User: The target is a MOSC domain-containing protein from Alphaproteobacteria.

Target sequence: MGILLGIARHAFPKAPMELIDRAVVTCEEGIHGDYRGAMKRKPYKRQMTLIERSDWAAALAEIGESIGWEERRSNLLIDQFDLPQVPGTLLRIGADVVLEITRETDPCERMEALAPGLKAALLPDWRGGACAMVRQGGVIAVGDQIRIEETWTSPSERSTTSAMSTAAASSFARI

Starting minibinder: EVERLARILEEGDDPEEFELIRSMVRDPEFRDFFEERYEEEFGVGEEVDDDQEFDSFYEQAIVEFFEYEERQGRGRFRFRR

Structure prediction before any mutation:
Amino acid sequence: MGILLGIARHAFPKAPMELIDRAVVTCEEGIHGDYRGAMKRKPYKRQMTLIERSDWAAALAEIGESIGWEERRSNLLIDQFDLPQVPGTLLRIGADVVLEITRETDPCERMEALAPGLKAALLPDWRGGACAMVRQGGVIAVGDQIRIEETWTSPSERSTTSAMSTAAASSFARI
Amino acid sequence: EVERLARILEEGDDPEEFELIRSMVRDPEFRDFFEERYEEEFGVGEEVDDDQEFDSFYEQAIVEFFEYEERQGRGRFRFRR
């Protein structure tokens, strides 16, 4: 079980990161107040970003620096969790929020401007974090548990699953 | 005014100046303006993967929206000084 250690947002690219203890998350906006999450187009694969505390710490150790995670400009800091590097992975955070991991978050030149070598230190093994899109909204708070959601089924898929006949199941008898 | 906004986006650190930008980007007309410009630049349904490219375009759209608002004479977004 993972733990949500931090939540951050910013209103536009150069705005300071705002560290918050609780956030409303919606499919429409991502984290409320975050500029990247409110794109109307769907699917929007870069709606929210996450970074693992251990990955951030490892990158900093490689270059001998001490820099707060908010300087990575990710939305979520997660701990005690080894995120599978598999697009499509579903994460549940707290009671209601479900995120779909979509791709690695590539580090940009802003990281190198923070410290020489930081961009390169963030490249291995998705150390720079992961992008996600919101599949189910709700409220998240620092301290919430994080787990892989292996059984989440959309409402439309639930409707079709119960309609499949048992006749198809009996046709798979082994030799 | 536009030149001042561009400098704020490049190097500003004044919370009051950021409040103007914050109010602009939360405005529903900005969101529609941005989405239309995004589709014109990158194509309908396209996703920009590079965060720096997206952010540069977003900042450019802020400047262009401010210019558009000034030309319309509506006075909705003004620096206080």
């Amino acid at each position: 079980m993972g733990i949500l250690l931090g939540i951050a947002r910013h209103a536009f690219p150069k705005a300071p990161m705002e560290l918050i203890d609780r956030a409303v998350v919606t499919c429409e906006e991502g984290i409320h107040g975050d500029y990247r999450g409110a794109m109307k187009r769907k699917p929007y694969k870069r709606q929210m970003t996450l970074i693992e505390r251990s990955d951030w710490a490892a990158a900093l150790a490689e270059i001998g620096e001490s820099i707060g995670w908010e300087e990575r400009r990710s939305n979520l800091l997660i701990d005690q969790f080894d995120l599978p590097q598999v697009p499509g992975t579903l994460l549940r955070i707290g009671a209601d929020v479900v995120l779909e991991i979509t791709r690695e978050t590539d580090p940009c030149e802003r990281m190198e401007a923070l410290a020489p070598g930081l961009k390169a230190a963030l490249l291995p093994d998705w150390r720079g974090g992961a992008c996600a899109m919101v599949r189910q909204g709700g409220v998240i708070a620092v301290g919430d548990q994080i787990r892989i959601e292996e059984t989440w089924t959309s409402p439309s898929e639930r409707s079709t699953t119960s309609a499949m006949s048992t006749a198809a199941a009996s046709s798979f008898a082994r030799i | 005014e536009v030149e001042r906004l561009a400098r704020i986006l490049e190097e500003g650190d004044d919370p009051e100046e950021f409040e103007l930008i914050r109010s602009m980007v939360r405005d529903p007309e900005f969101r529609d303006f941005f989405e239309e410009r995004y589709e014109e630049e990158f194509g309908v349904g396209e996703e920009v993967d590079d965060d720096q490219e997206f952010d540069s375009f977003y900042e450019q759209a802020i400047v262009e929206f401010f210019e558009y608002e000034e030309r319309q004479g509506r006075g909705r977004f003004r620096f206080r000084r």

All structures and binding effects here come from prediction, not measurement.

The first step is I21K, in binder helix 2, where Ile21 rests against target Phe12. Characterise its binding outcome.

Reply: Predicted binding is greatly impaired, and no reliable pose emerges. A charged lysine probably suits the phenyl ring much less than hydrophobic isoleucine does.

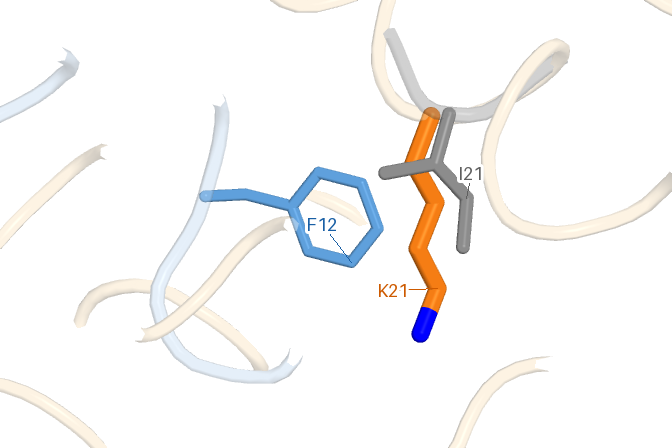
I21K overlaid on the earlier pose, with the old side chain gray, the new one orange and target Phe12 blue. Each close-up shows one of several predicted models, with close polar atoms joined by dashes; only those that persist from model to model count as bonds in the text.

User: Binder loop residue Asp49 grazes target Arg103, and Gln52 in helix 4 grazes target Glu109 and Arg110. Is binding enhanced by D49R+Q52L?

Reply: No, it is predicted to be sharply diminished. The variant has no dependable placement, and this step alone cannot separate the two mutations.

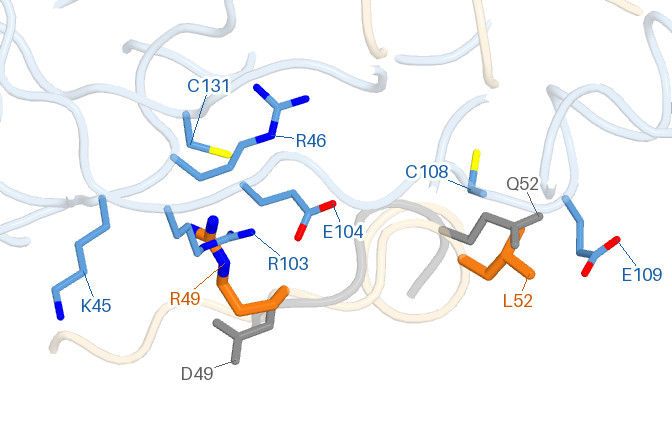
D49R+Q52L overlaid on the earlier pose, near target Arg103, Cys108 and Glu109.

User: Binder Asp51, in helix 4, forms salt bridges with target Arg36 and Arg46, while Gln52 skims target Glu109 and Arg110. What would you anticipate from D51E+Q52D?

Reply: Essentially no predicted change, so the starting design remains the incumbent. Glu51 pairs with target Arg46 and Arg73 and touches Cys108, while Asp52 hydrogen-bonds to the backbone of target Glu109. The longer acid seems to trade one arginine for another.

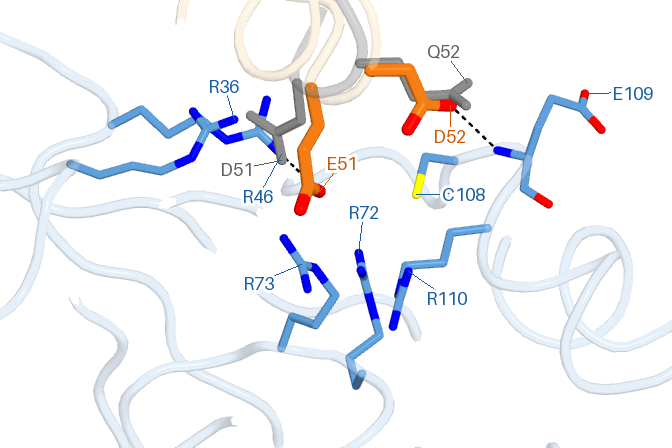
D51E+Q52D with target Arg36, Arg46, Arg73, Cys108 and Glu109.

User: Does Q52L alone, replacing that glutamine beside target Glu109 and Arg110, reduce affinity?

Reply: Yes, predicted affinity falls steeply, with no trustworthy pose. This mutation could account for the D49R+Q52L result by itself. Leucine may suit these charged surroundings poorly, though such faint contacts hardly explain so large a loss.

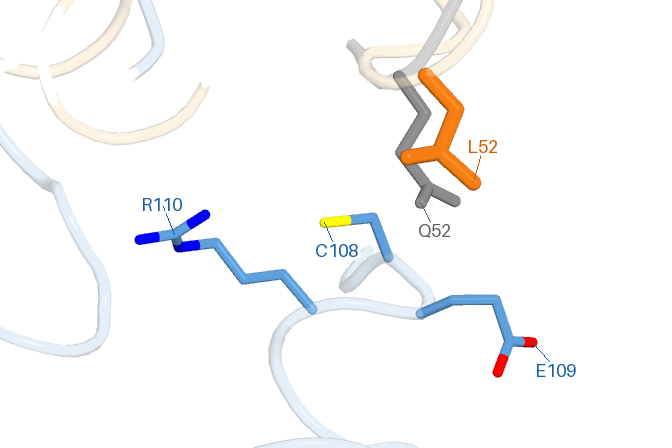
Q52L overlaid on the earlier pose, beside target Cys108, Glu109 and Arg110.

User: Binder Glu35, in helix 3, lies against target Lys40 and hydrogen-bonds to its backbone. Asp55, in helix 4, touches target Pro13 and hydrogen-bonds to target Tyr35. Is E35T+D55L deleterious?

Reply: Yes, severely so in the predictions, which yield no convincing complex. Threonine may be too short to reach the backbone, and leucine's side chain cannot hydrogen-bond. Either could be responsible.

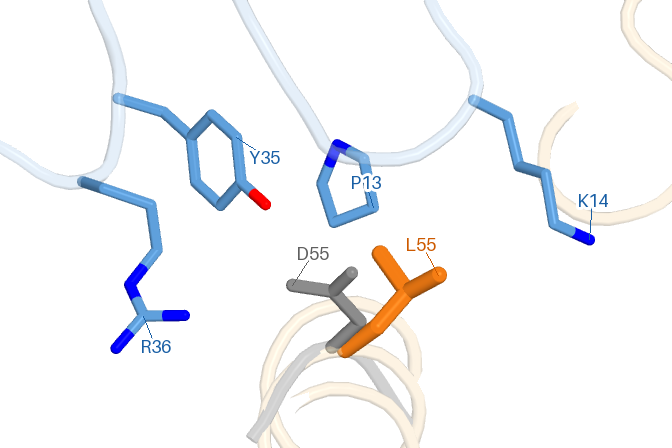
D55L overlaid on the earlier pose, near target Pro13 and Tyr35.

User: Pro28 and Glu39, in binder helix 3, have no lasting target contacts. How's binding affected by P28E+E39D?

Reply: Positively, by prediction, and this variant becomes the incumbent. Asp39 forms a salt bridge with target Arg41, and Glu28 brushes target Lys40. Elsewhere, binder Arg22 pairs with target Glu18, and binder Asp49 settles against target Arg103. Well-placed acids plausibly suit this basic target loop, but neither mutation is isolated.

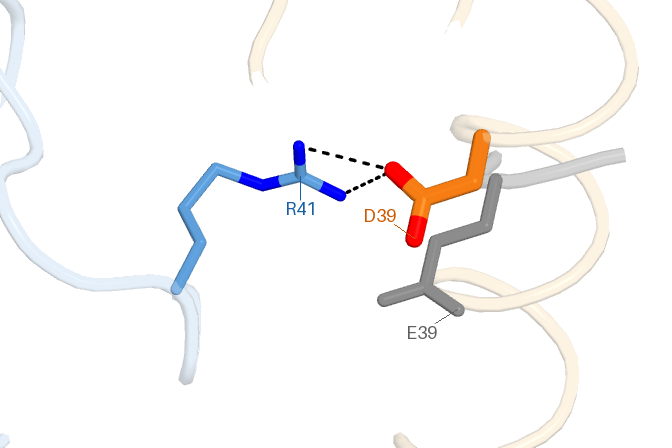
E39D with target Arg41.

User: Binder Phe34, in helix 3, leans on target Met39, and loop residue Asp50 just reaches target Cys108. Characterise the outcome of F34I+D50W.

Reply: Modelled binding is heavily impaired, and the pose is unresolved. Losing aromatic packing against methionine could be the cause, as could putting bulky tryptophan in the loop.

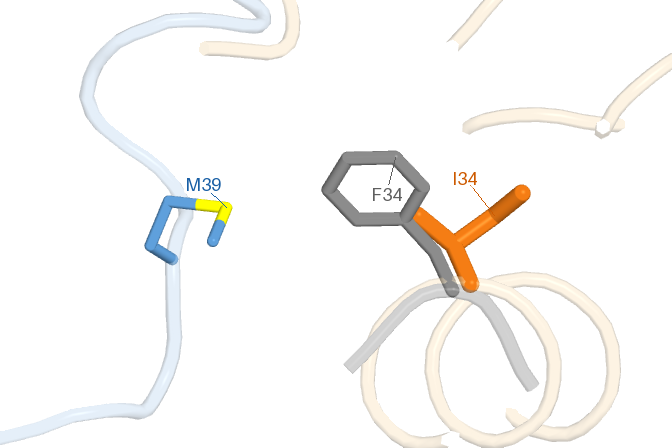
F34I overlaid on the earlier pose, beside target Met39.

User: Binder loop residue Glu47 touches target Tyr44 and Lys45 and hydrogen-bonds to the target backbone at Lys45 and Arg46. Is binding enhanced by E47D?

Reply: No, predicted binding is essentially unaltered, and the incumbent stays. Asp47 instead forms a salt bridge with target Arg41, while binder Asp49 loses its packing against target Arg103. The new charge pair may offset what the shorter side chain gives up.

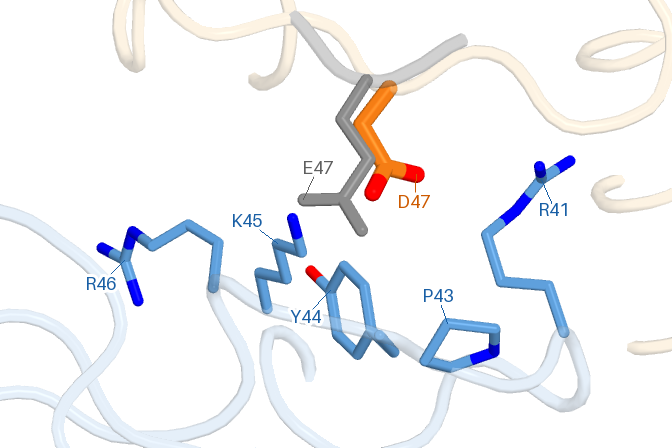
E47D with target Arg41, Tyr44, Lys45 and Arg46.

User: In binder helix 3, Arg31 hydrogen-bonds to target Ala38's backbone and touches target Lys40. Binder Glu35 contacts target Met39 and Lys40, bonds to the latter's backbone and pairs with target Arg41. What would you anticipate from R31K+E35D?

Reply: A decline in predicted binding. Lys31 has no persistent contact, and Asp35 only rests against target Lys40. Binder Leu9 and Glu59 also lose contacts with target Lys14. Both charges are preserved, so reach and hydrogen-bond geometry probably matter.

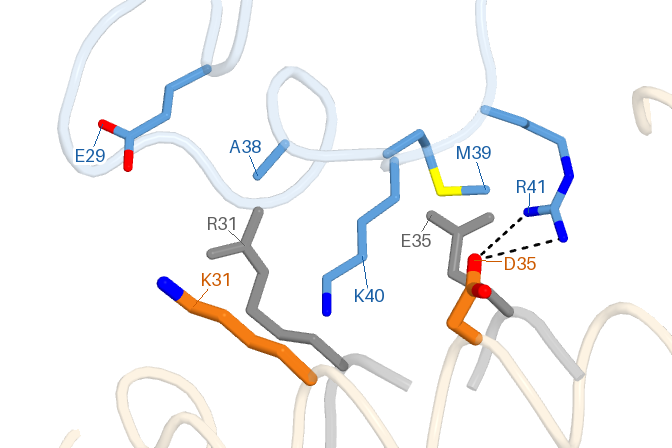
R31K+E35D with target Ala38, Met39, Lys40 and Arg41.

User: In binder helix 2, Phe18 nestles against target Phe12 and Pro16, while Arg22 touches target Ala11 and pairs with target Glu18. Does F18A+R22K reduce affinity?

Reply: Yes, computed affinity drops greatly. Ala18 scarcely reaches target Phe12, and Lys22 contacts target Ala11 and Phe12 but lacks the salt bridge. Binder Leu9 loses its bond to target Lys14, and binder Asp49 its packing against target Arg103. Lost aromatic coverage is a likely contributor, though the lysine may share the blame.

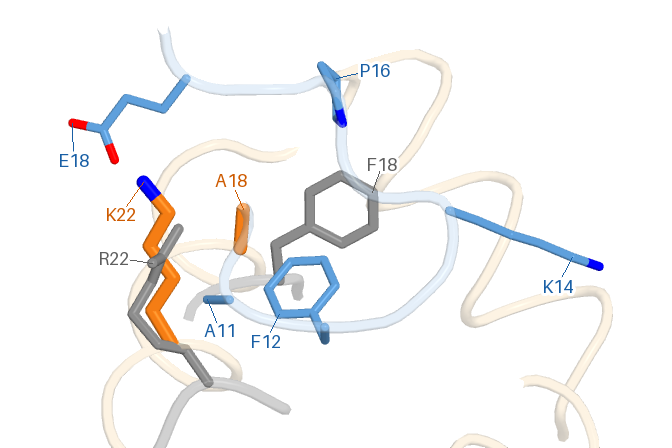
F18A+R22K with target Ala11, Phe12, Pro16 and Glu18.

User: Binder Glu35 engages target Met39, Lys40 and Arg41, and binder Asp49 forms a salt bridge with target Arg103. Is E35Q+D49R deleterious?

Reply: No, it is predicted to be advantageous, and becomes the incumbent. Gln35 lies against target Lys40 and Arg41, hydrogen-bonding to both backbones. Arg49 pairs with target Asp106, despite pressing against the similarly charged Arg103.

Binder Val44 gains contact with target Arg41, and binder Glu47 pairs with target Arg103, while binder Leu9, Tyr38 and Glu47 lose contacts with target Lys14, Arg41 and Tyr44, respectively. An amide that both donates and accepts hydrogen bonds may help, as may the new salt bridges, but the credit cannot be divided.

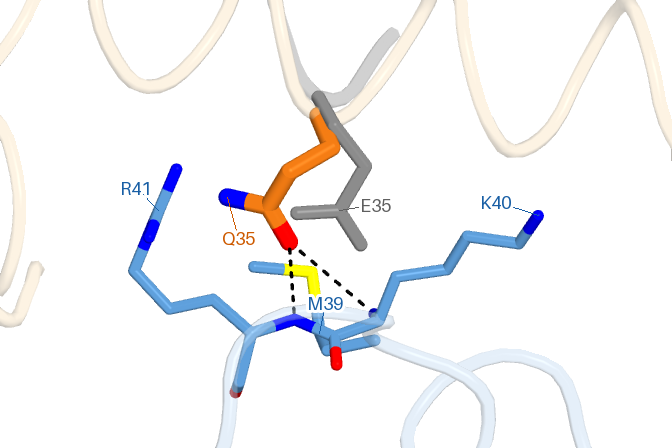
E35Q with target Met39, Lys40 and Arg41.

User: Glu53, in binder helix 4, makes no consistent target contact. How's binding affected by E53I?

Reply: Very negatively, according to the prediction. Ile53 has no consistent contact either, while binder Arg26 gains a hydrogen bond to target His32 and binder Asp55 a salt bridge to target Arg36. These contacts do not explain the loss.

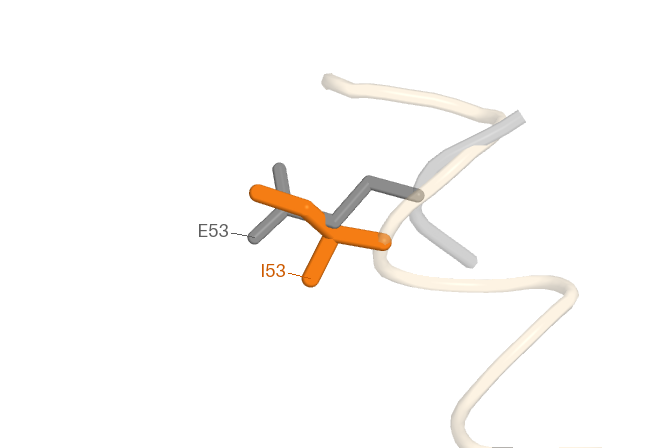
E53I, with no target residue near enough to draw.

User: Binder Gln35 bonds to the backbone of target Lys40 and Arg41. Tyr58, in helix 4, sits against target Phe12, Pro13 and Tyr35. Characterise the outcome of Q35E+Y58A.

Reply: Expected binding is greatly impaired, with no credible pose. Glutamate at binder position 35 supports a pose in earlier designs, so suspicion falls mainly on losing the tyrosine ring.

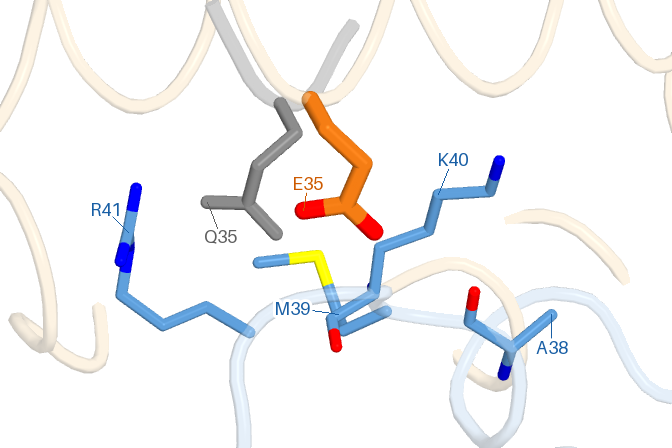
Q35E overlaid on the earlier pose, near target Met39, Lys40 and Arg41.

User: Is binding enhanced by Y58A alone, at that contact with target Phe12, Pro13 and Tyr35?

Reply: No, predicted binding is drastically diminished, again without a reliable pose. This mutation is damaging by itself, probably because a methyl group cannot fill the space among those target rings.

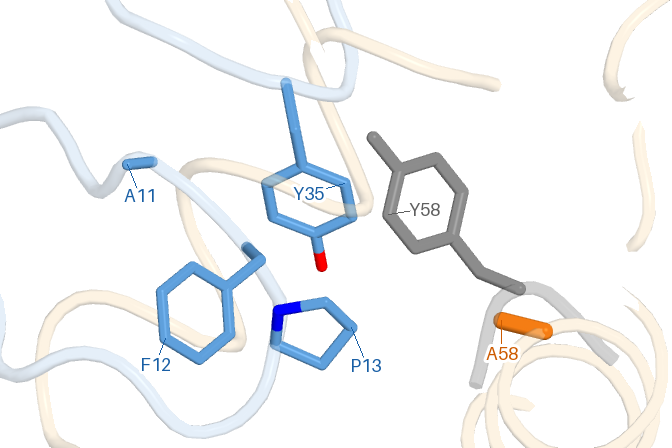
Y58A overlaid on the earlier pose, with target Phe12, Pro13 and Tyr35.

User: Binder Phe18 now touches target Phe12, Lys14 and Pro16, and binder Asp51 pairs with target Arg36 and Arg46. What would you anticipate from F18N+D51E?

Reply: A large predicted decline. The pose shifts, neither new residue holds a target contact, and binder Arg31 loses target Glu28, Ala38 and Lys40. Since D51E is tolerated alongside Q52D, removing the phenylalanine is the likelier cause, though it is not isolated.

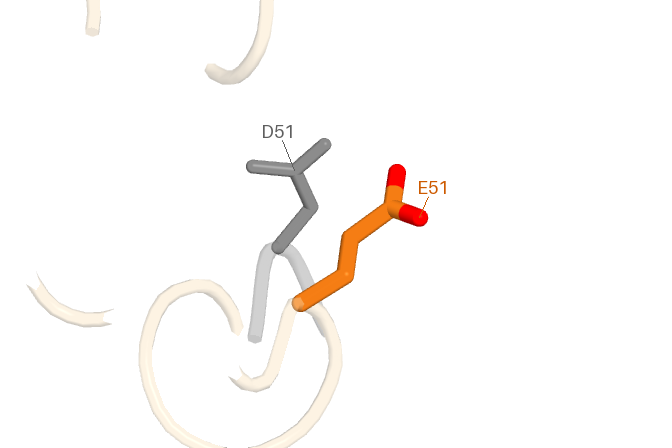
D51E with the old binder overlaid on the new pose and no target residue near enough to draw.

User: Ile8, in binder helix 1, lightly brushes target Lys14. Does I8A reduce affinity?

Reply: No, it raises predicted affinity, and the variant becomes the incumbent. Ala8 has no stable target contact, but binder Glu10 gains packing and a salt bridge with target Lys14, and binder Phe34 reaches target Ala38. Binder Arg31 loses its bonds to target Glu28 and Ala38. The benefit looks indirect: a smaller side chain may let helix 1 settle differently.

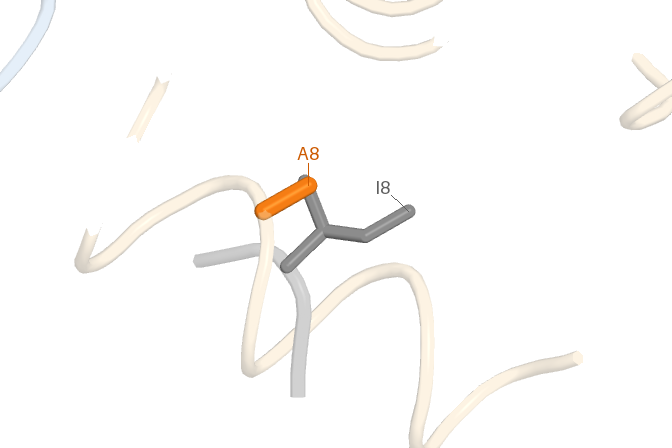
I8A, with no target residue within drawing range.

User: In binder helix 3, Arg31 now pairs with target Glu29 and touches target Ala38, while Asp32 pairs with target Lys40. Is R31N+D32Q deleterious?

Reply: Yes, it is predicted to be deleterious. Asn31 rests against target Lys40, and Gln32 has no regular partner. Binder Glu28 also loses its salt bridge to target Lys40, binder Tyr58 its bond to target Tyr35's backbone, and binder Glu59 its contact with target Lys14. Neutral amides probably cannot replace the charge pairs.

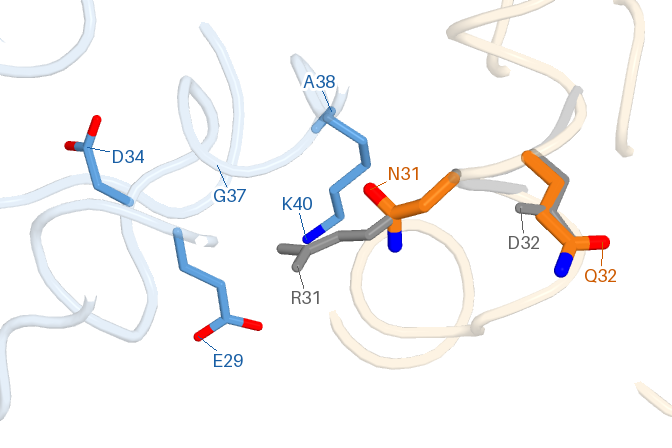
R31N+D32Q with target Glu29, Ala38 and Lys40.

User: Which design is best overall?

Reply: The incumbent carrying I8A+P28E+E35Q+E39D+D49R. It is predicted to bind far better than the start, with a confidently modelled interface.

Final sequence: EVERLARALEEGDDPEEFELIRSMVRDEEFRDFFQERYDEEFGVGEEVRDDQEFDSFYEQAIVEFFEYEERQGRGRFRFRR

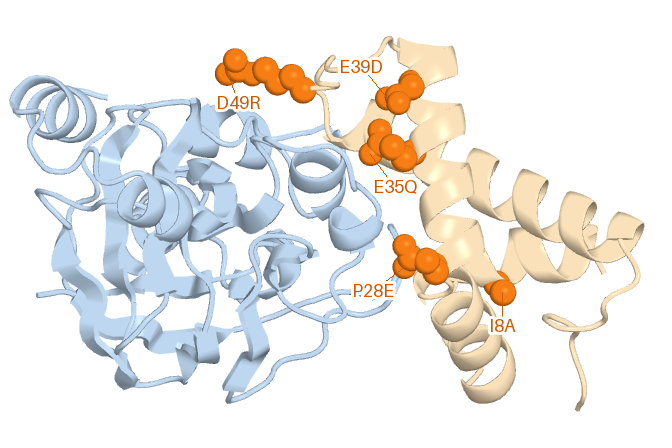
The final complex, with the target pale blue, the binder pale orange and side chains differing from the start as orange spheres.

User: What does this target want from a binder?

Reply: The predictions favor large hydrophobic side chains around target Phe12, Pro13, Pro16 and Tyr35. Single mutations support binder Ile21 and Tyr58, and paired mutations point to Phe18. Binder Phe34 and Phe54 cover target Met39, although the former is changed only in a pair and the latter never.

They also favor complementary charges: acids at binder positions 28, 32 and 39 for target Lys40 and Arg41, at 51 for target Arg36 and Arg46, at 10 for target Lys14 and at 47 for target Arg103. Binder Arg31 and Arg49 meet target Glu29 and Asp106. For hydrogen bonds, the favored design places binder Gln35 against the target backbone at Lys40 and Arg41, and binder Asp55 against target Tyr35. Small alanine is preferred to isoleucine at binder position 8.

On the binder, the predictions argue against lysine at 21, stripping away interface rings, shortening 31 and 35 together, or neutralising 31 and 32 together. They also disfavor the hydrophobic mutations Q52L and E53I, even though those positions make little or no contact with the target.